The surface this binder covered on the ketosteroid isomerase-like protein from Bacteroidota was mostly a sheet of β-strands, with hydrophobic side chains set among polar and charged ones, plus neighboring loops and a short stretch of helix. Every structure here came from a model, and every effect on binding was computed from those structures rather than measured.

Target sequence: MRTKKSFIAITLTVISLFHLSHSHAQSKSNLEEAKKDIAASNAVFHQSFFKNDSSIFINCYTDDACLMAPNSPMACGREGIANFFRAGYNAGARSGKLVTTEIYGDGIEFVTEVGWGQVFDKNGTLIDEAKYLVLWKKTAKGWKMYRDSFSSNWRPK

Starting minibinder, 84 residues: MRIYFGDGDDGGFFDAEFMFDALEARFGPDWLSRTFEEVKAVVDTVFDIAEENMDRPPDDPDAERAAFRADLRARFERERREAA

A model of the two together, with the target as the first chain:
């Protein structure tokens, strides 16, 4: 939840513009730290998924996360999400791209990531392309995916 | 031919297209300018709807998907009007 107290701190920074500067810098620092954690988590997910190692990539999610994905039932929890991505690997996913377009929020409890991705088979053939939106949650163990959703640019026949 | 990322034969039909539909219907094309709390409320609602409907196998997936997308848009368009 974004608090109005950072906005109210404007009166505290009347003590000096220096304090207002520090309050704004702290808020930007929180979001920038979230961006770094998310980029690191996306890299871990990418490496472990394309090795079919659910023991690693499932830790990029909260324990109560849900994933909304095309042509599949919504998958929730560690086992449900791991099974979904393992099925994707078994169907031929071998490499891919995840490209973050936007991350927004105050970097305190939740942030939203919007982006796109591509998945390739063992021959380098593009087999899926998607837009995604992820709601990330700050946990004691870092930023983790809480609500994940993606589409497919291709419709099933 | 397309390779499904999930289990396409038994799957539901909720995905990020529903999320983007809902956000645009609720806030217009500039929904990225909304506060995080406003966006989260829509995200939570769409996931709740999907959870309530996740085990309903579609008889006509394309038609039922289109109908659900229309219903979702109408819901959030109504909420937009009521909030104005």
């Amino acid at each position: 939840m974004r608090t109005k107290k950072s906005f109210i701190a404007i009166t505290l920074t009347v003590i000096s513009l220096f304090h207002l500067s520090h309050s704004h810098a702290q808020s930007k620092s929180n979001l920038e730290e979230a961006k770094k954690d998310i980029a690191a988590s996306n890299a871990v997910f990418h490496q472990s998924f394309f090795k079919n190692d659910s023991s690693i990539f499932i830790n990029c999610y909260t324990d109560d996360a849900c994933l909304m994905a095309p042509n599949s039932p919504m998958a929730c929890g560690r086992e449900g999400i791991a099974n979904f991505f393992r099925a994707g690997y078994n169907a031929g996913a071998r490499s891919g791209k995840l490209v973050t377009t936007e991350i927004y929020g105050d970097g305190i409890e939740f942030v939203t990531e919007v982006g796109w991705g591509q998945v390739f088979d063992k021959n380098g053939t593009l087999i899926d392309e998607a837009k995604y939106l992820v709601l990330w949650k700050k946990t004691a163990k870092g930023w983790k995916m809480y609500r994940d959703s993606f589409s497919s640019n291709w419709r099933p026949k | 031919m397309r390779i499904y990322f999930g289990d396409g034969d038994d799957g539901g039909f909720f995905d990020a297209e529903f999320m983007f539909d809902a956000l645009e219907a609720r806030f217009g094309p500039d929904w990225l300018s909304r506060t995080f709390e406003e966006v989260k409320a829509v995200v939570d609602t769409v996931f709740d709807i999907a959870e309530e409907n996740m085990d309903r196998p579609p008889d006509d997936p394309d038609a039922e998907r289109a109908a659900f997308r229309a219903d979702l848009r109408a819901r959030f368009e109504r909420e937009r009007r009521e909030a104005a």

Step 1 tried E51→R in the binder's second helix, and predicted binding was weaker than for the starting design. Both side chains lay against target M74, but arginine also put a positive charge near target R147, so repulsion was a plausible cause.

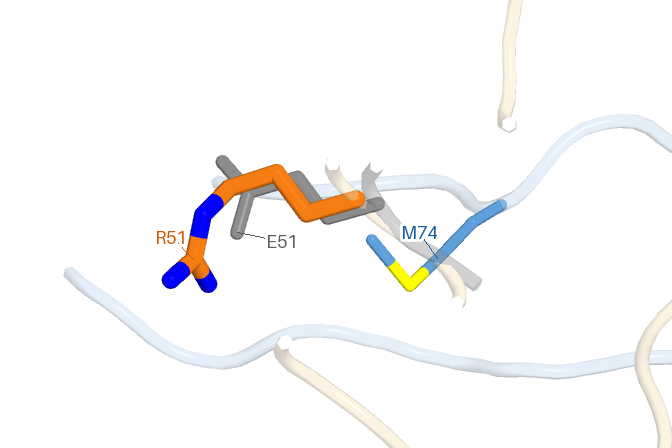
E51→R beside target M74, with the old side chain in gray, the new one in orange and target residues in blue. Dashes in these pictures mark polar contacts in a single prediction; only those that persist from model to model count as bonds in the text.

Step 2, L32→A, left predicted binding about the same. The smaller loop residue still touched target Y104, and binder W31 gained a contact with that ring, perhaps making up for the lost bulk. The starting design remained the running best.

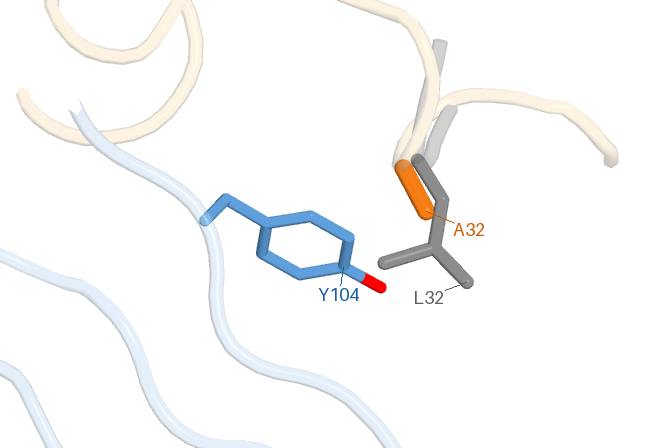
L32→A next to target Y104.

For E37→H in step 3, the predicted effect was neutral. Neither glutamate nor histidine at this second-helix position kept a consistent contact with the target, and the edit was dropped.

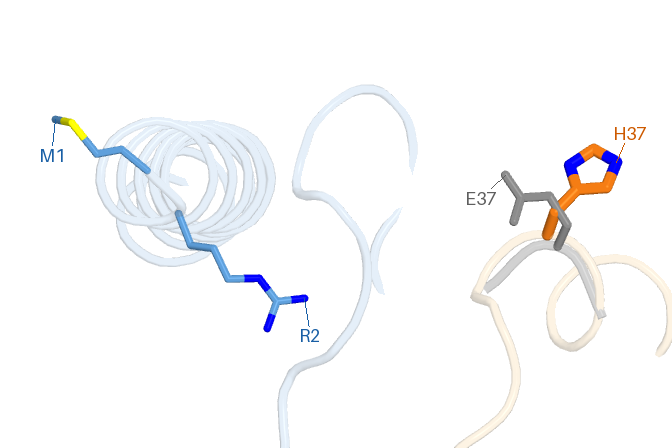
E37→H, with target M1 and R2 drawn.

Step 4 combined L32→R + V46→L and gave a far poorer predicted binder. Binder L32 had rested on target Y104, and V46, in the second helix, on target M68, but the variant could not be placed reliably. Either the new charge or the extra bulk could have been responsible.

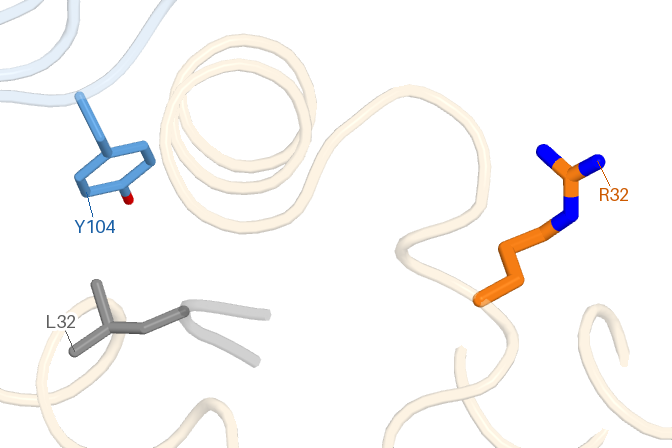
L32→R near target Y104, with the variant overlaid on the earlier pose.

K40→E, in step 5, was computed to be strongly unfavorable. This second-helix lysine had lain against target F110 and L135, probably through its long hydrocarbon stem. Glutamate would bring a charge closer to those greasy side chains, although the model gave no dependable arrangement to check that against.

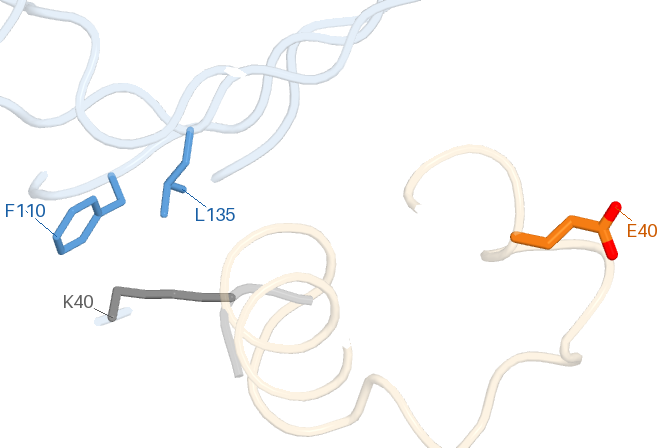
K40→E near target F110 and L135, overlaid on the earlier pose.

In step 6, D71→E had a positive predicted effect. Neither acid at this third-helix position made lasting contact with the target, so the contacts did not explain the gain. Glutamate generally suits helices better than aspartate, which may have mattered. This variant became the running best.

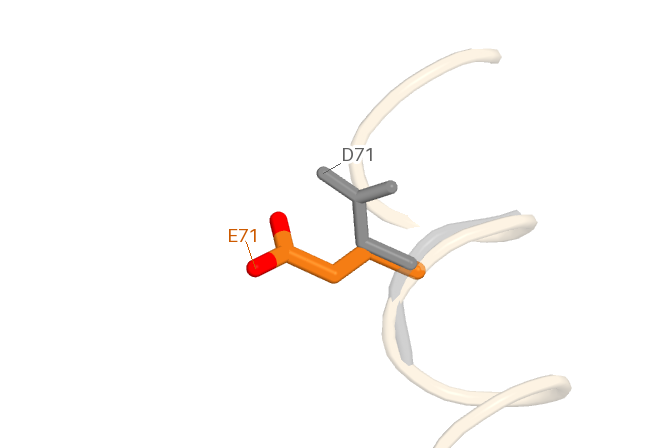
D71→E, with no target residue close enough to draw.

Step 7 put E51→R on that new background, and predicted binding weakened. As before, arginine kept the contact with target M74 while sitting near the like charge of target R147. Binder D15 also lost touch with target S151, and binder F20 with target V114.

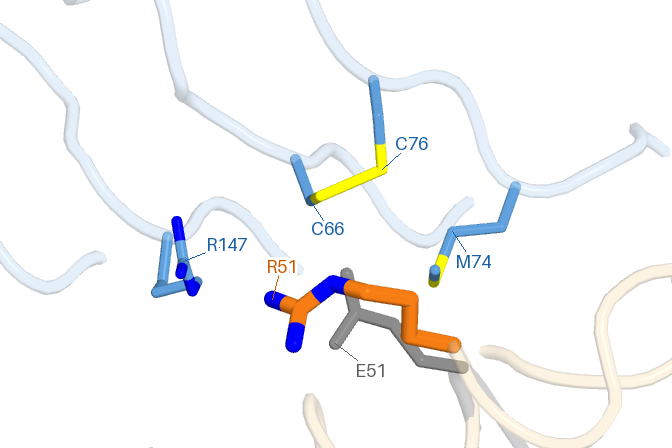
E51→R among target C66, M74, C76 and R147.

L32→A returned in step 8 and made a poorer predicted binder. In the running best, leucine reached both E102 and Y104 of the target, whereas alanine reached only Y104. Binder W31 again picked up that tyrosine, but binder F36 lost it and binder V43 lost target L133, so the compensation may have fallen short.

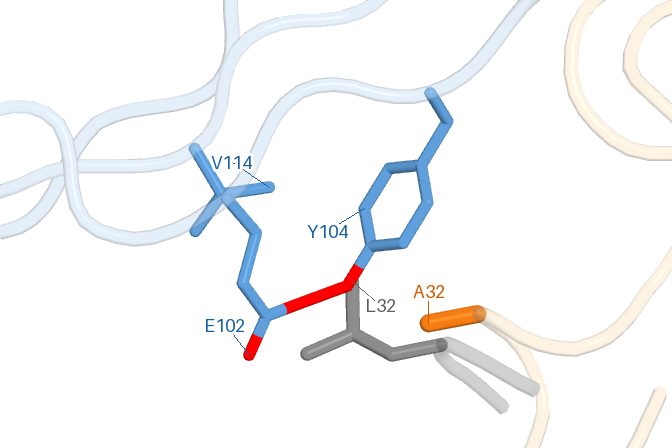
L32→A with target E102, Y104 and V114.

Step 9 was A16→D, and its predicted effect was strongly negative. This first-helix alanine had nestled against target S149, F150 and S151, with a backbone-to-backbone hydrogen bond to F150. Aspartate traded all that for a hydrogen bond to the backbone of target S152, and neighboring binder D15 lost target P70 and S151. The site seemed too snug for a larger, charged group, and a new salt bridge between binder E51 and target R147 did not offset the loss.

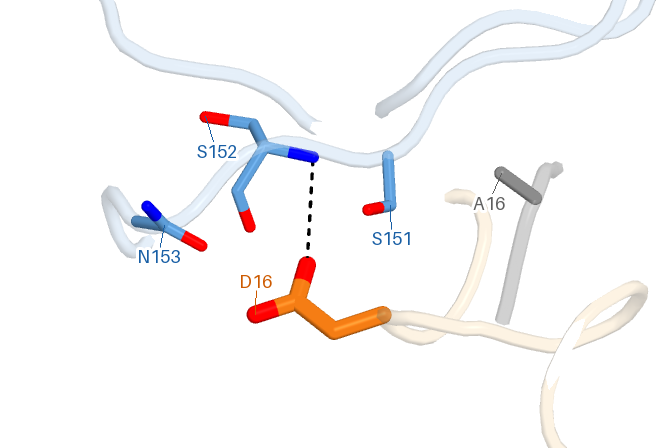
A16→D near target S151, S152 and N153, with the old binder overlaid on the new pose.

With F47→L in step 10, predicted binding was much weaker. From the second helix, phenylalanine had spanned target C66, M68, M74, R147, D148 and S149. The variant's position was too uncertain to describe, but the result suggested that a smaller hydrophobic side chain could not replace the broad, flat ring.

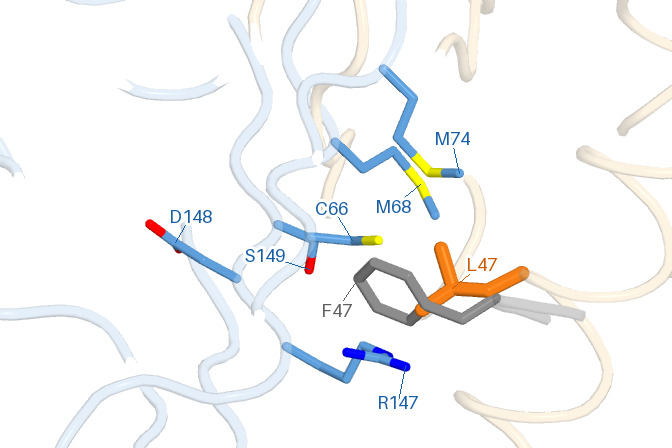
F47→L overlaid on the earlier pose, among target C66, M68, M74, R147, D148 and S149.

Step 11, E17→R, produced a much poorer predicted binder. The first-helix glutamate had touched target S151, and with arginine no trustworthy complex emerged. Target K131 and R155 were nearby, so a positive charge may have been repelled. The running best still carried only D71→E.

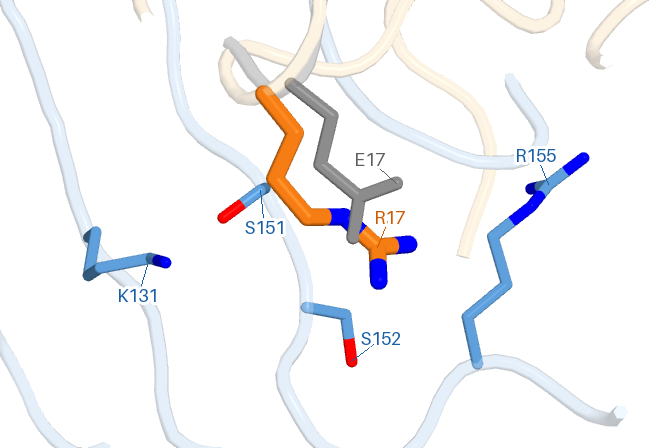
E17→R overlaid on the earlier pose, near target K131, S151, S152 and R155.

Step 12 paired F36→G + E51→R, which was computed to be favorable. Binder F36, in the second helix, had covered target Y104, G105, F110, V111, T112 and L135, while glycine only grazed F110 and L135. Binder R51 still lay on target M74 near target R147. Elsewhere, binder G12 gained a backbone hydrogen bond with target N71 and binder M19 reached target M68, although some other packing was lost and binder E37 came near the like charge of target E109.

Since E51→R alone had been unfavorable on this background, the gain probably depended on removing the ring, perhaps by letting the binder settle differently. F36→G was never tried alone, however. Both edits were carried forward.

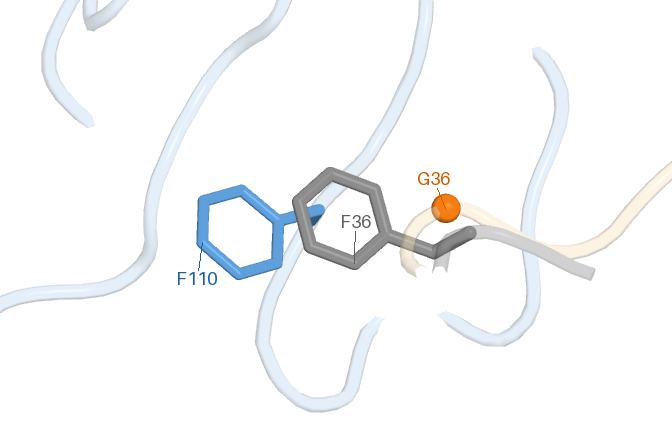
F36→G beside target F110, with the old binder overlaid on the new pose.

In step 13, D15→Q had a large negative predicted effect. The loop aspartate had fitted against target A69, P70 and S151, but glutamine merely brushed target F150 and S151. The binder shifted, losing contacts that included the backbone hydrogen bond between its G12 and target S72. Aspartate's shortness or its charge may have helped seat this loop.

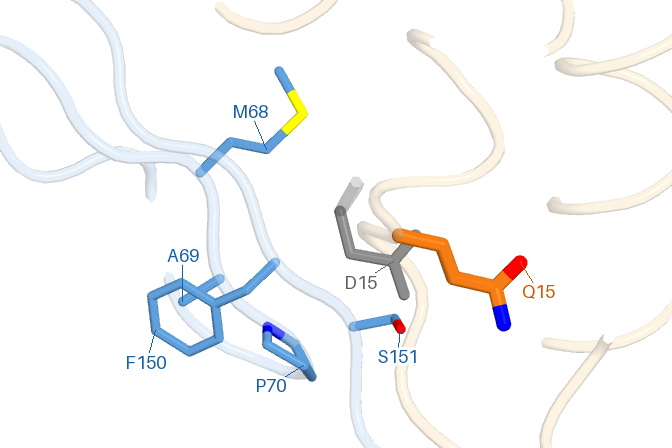
D15→Q with target M68, A69, P70, F150 and S151.

I3→V, in step 14, made no appreciable difference to predicted binding. Isoleucine in the binder's N-terminal loop had no persistent contact in the running best, while valine met target A91 and I127 and formed a backbone hydrogen bond with the latter. Those added contacts brought no computed benefit, and the edit was not kept.

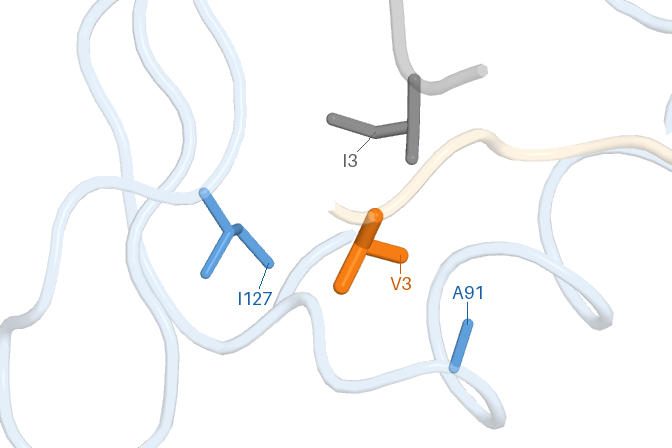
I3→V near target A91 and I127, with the old binder overlaid on the new pose.

Step 15 revisited L32→A, and predicted binding was stronger. Locally it resembled step 8: alanine gave up target E102 and kept target Y104, which binder W31 also reached. This time, though, there was no ring at binder position 36 to lose its hold on the tyrosine, which might explain the difference. The edit joined the running best.

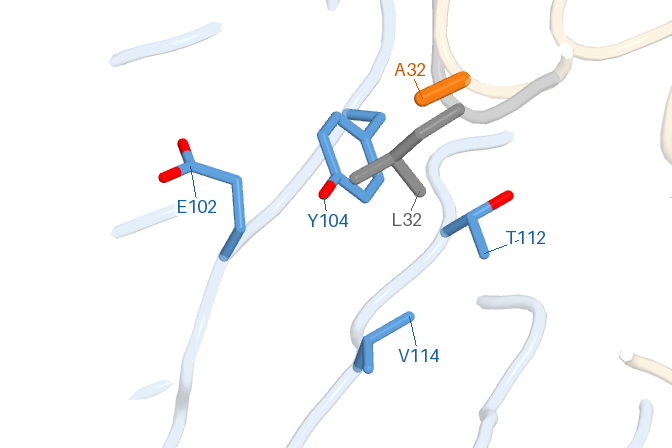
L32→A among target E102, Y104, T112 and V114.

The predicted effect of F47→Y in step 16 was roughly nil. Tyrosine preserved the ring's contacts with target C66, L67, M68, M74 and R147, and added hydrogen bonds to target S149 and the backbones of target M68 and D148. Those bonds may only have repaid the cost of taking a hydroxyl out of water. Phenylalanine stayed.

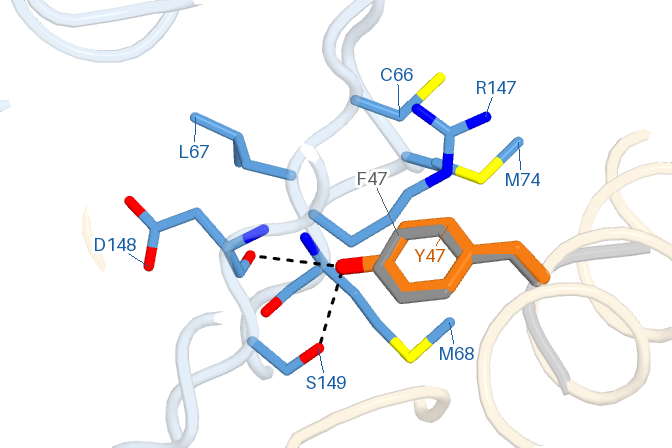
F47→Y surrounded by target C66, L67, M68, M74, R147, D148 and S149.

Step 17, E17→N, gave a comparable predicted binder and was not carried forward. Asparagine exchanged the contact with target S151 for a hydrogen bond to target K131, and binder D44 gained one to target Y146. Together with step 11, this suggested that the position could do without a negative charge but disfavored a long, positive side chain.

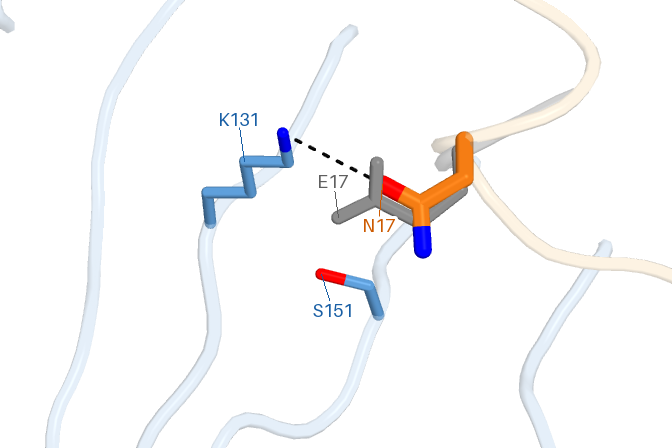
E17→N beside target K131 and S151.

F47→A + M54→R, in step 18, was computed to be highly unfavorable. Of the patch beneath the ring, alanine reached only target M68, while binder loop residue 54 moved from target M74 to P73. Losing the ring was a likely cause given step 10, but the two edits were not separated.

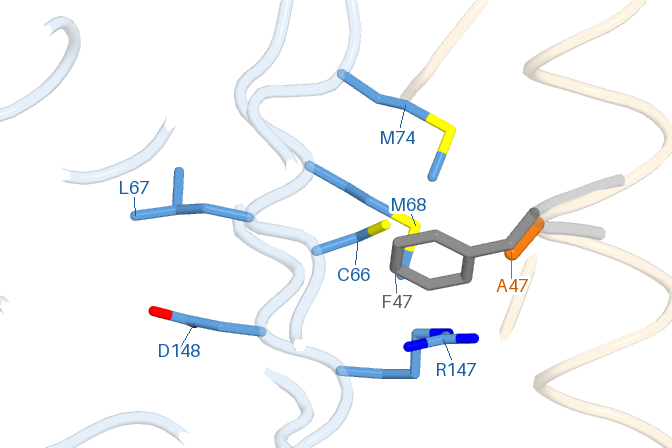
F47→A with target C66, L67, M68, M74, R147 and D148.

The overall best design came from step 15. It carried L32→A + F36→G + E51→R + D71→E and was a far better predicted binder than the start, with a confidently modelled interface.

Final sequence: MRIYFGDGDDGGFFDAEFMFDALEARFGPDWASRTGEEVKAVVDTVFDIARENMDRPPDDPDAERAAFRAELRARFERERREAA

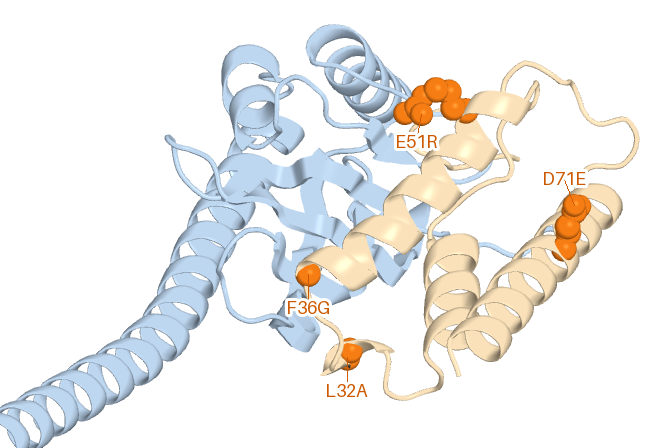
The whole final complex, with the target in pale blue, the binder in pale orange and side chains that differ from the start as orange spheres.

For this target, the predictions favored an aromatic ring at binder position 47, either phenylalanine or tyrosine, over target C66, M68 and M74. They also favored keeping binder D15 and a small A16 against the target stretch around F150 and S151, glutamate or asparagine at binder 17, and binder K40 across target F110 and L135. Binder F5, F14, F20 and W31 supplied further hydrophobic packing and G12 supplied backbone hydrogen bonds, though none of these was varied.

Small residues at binder 32 and 36 were favored only in context: glycine at 36 alongside R51, and alanine at 32 once that pair was present. Glutamate was preferred at binder 71, away from the interface. The predictions argued against shrinking the ring at binder 47, placing an acid at 16 or 40, using glutamine at 15 or arginine at 17, and introducing arginine at 51 on its own beside target R147.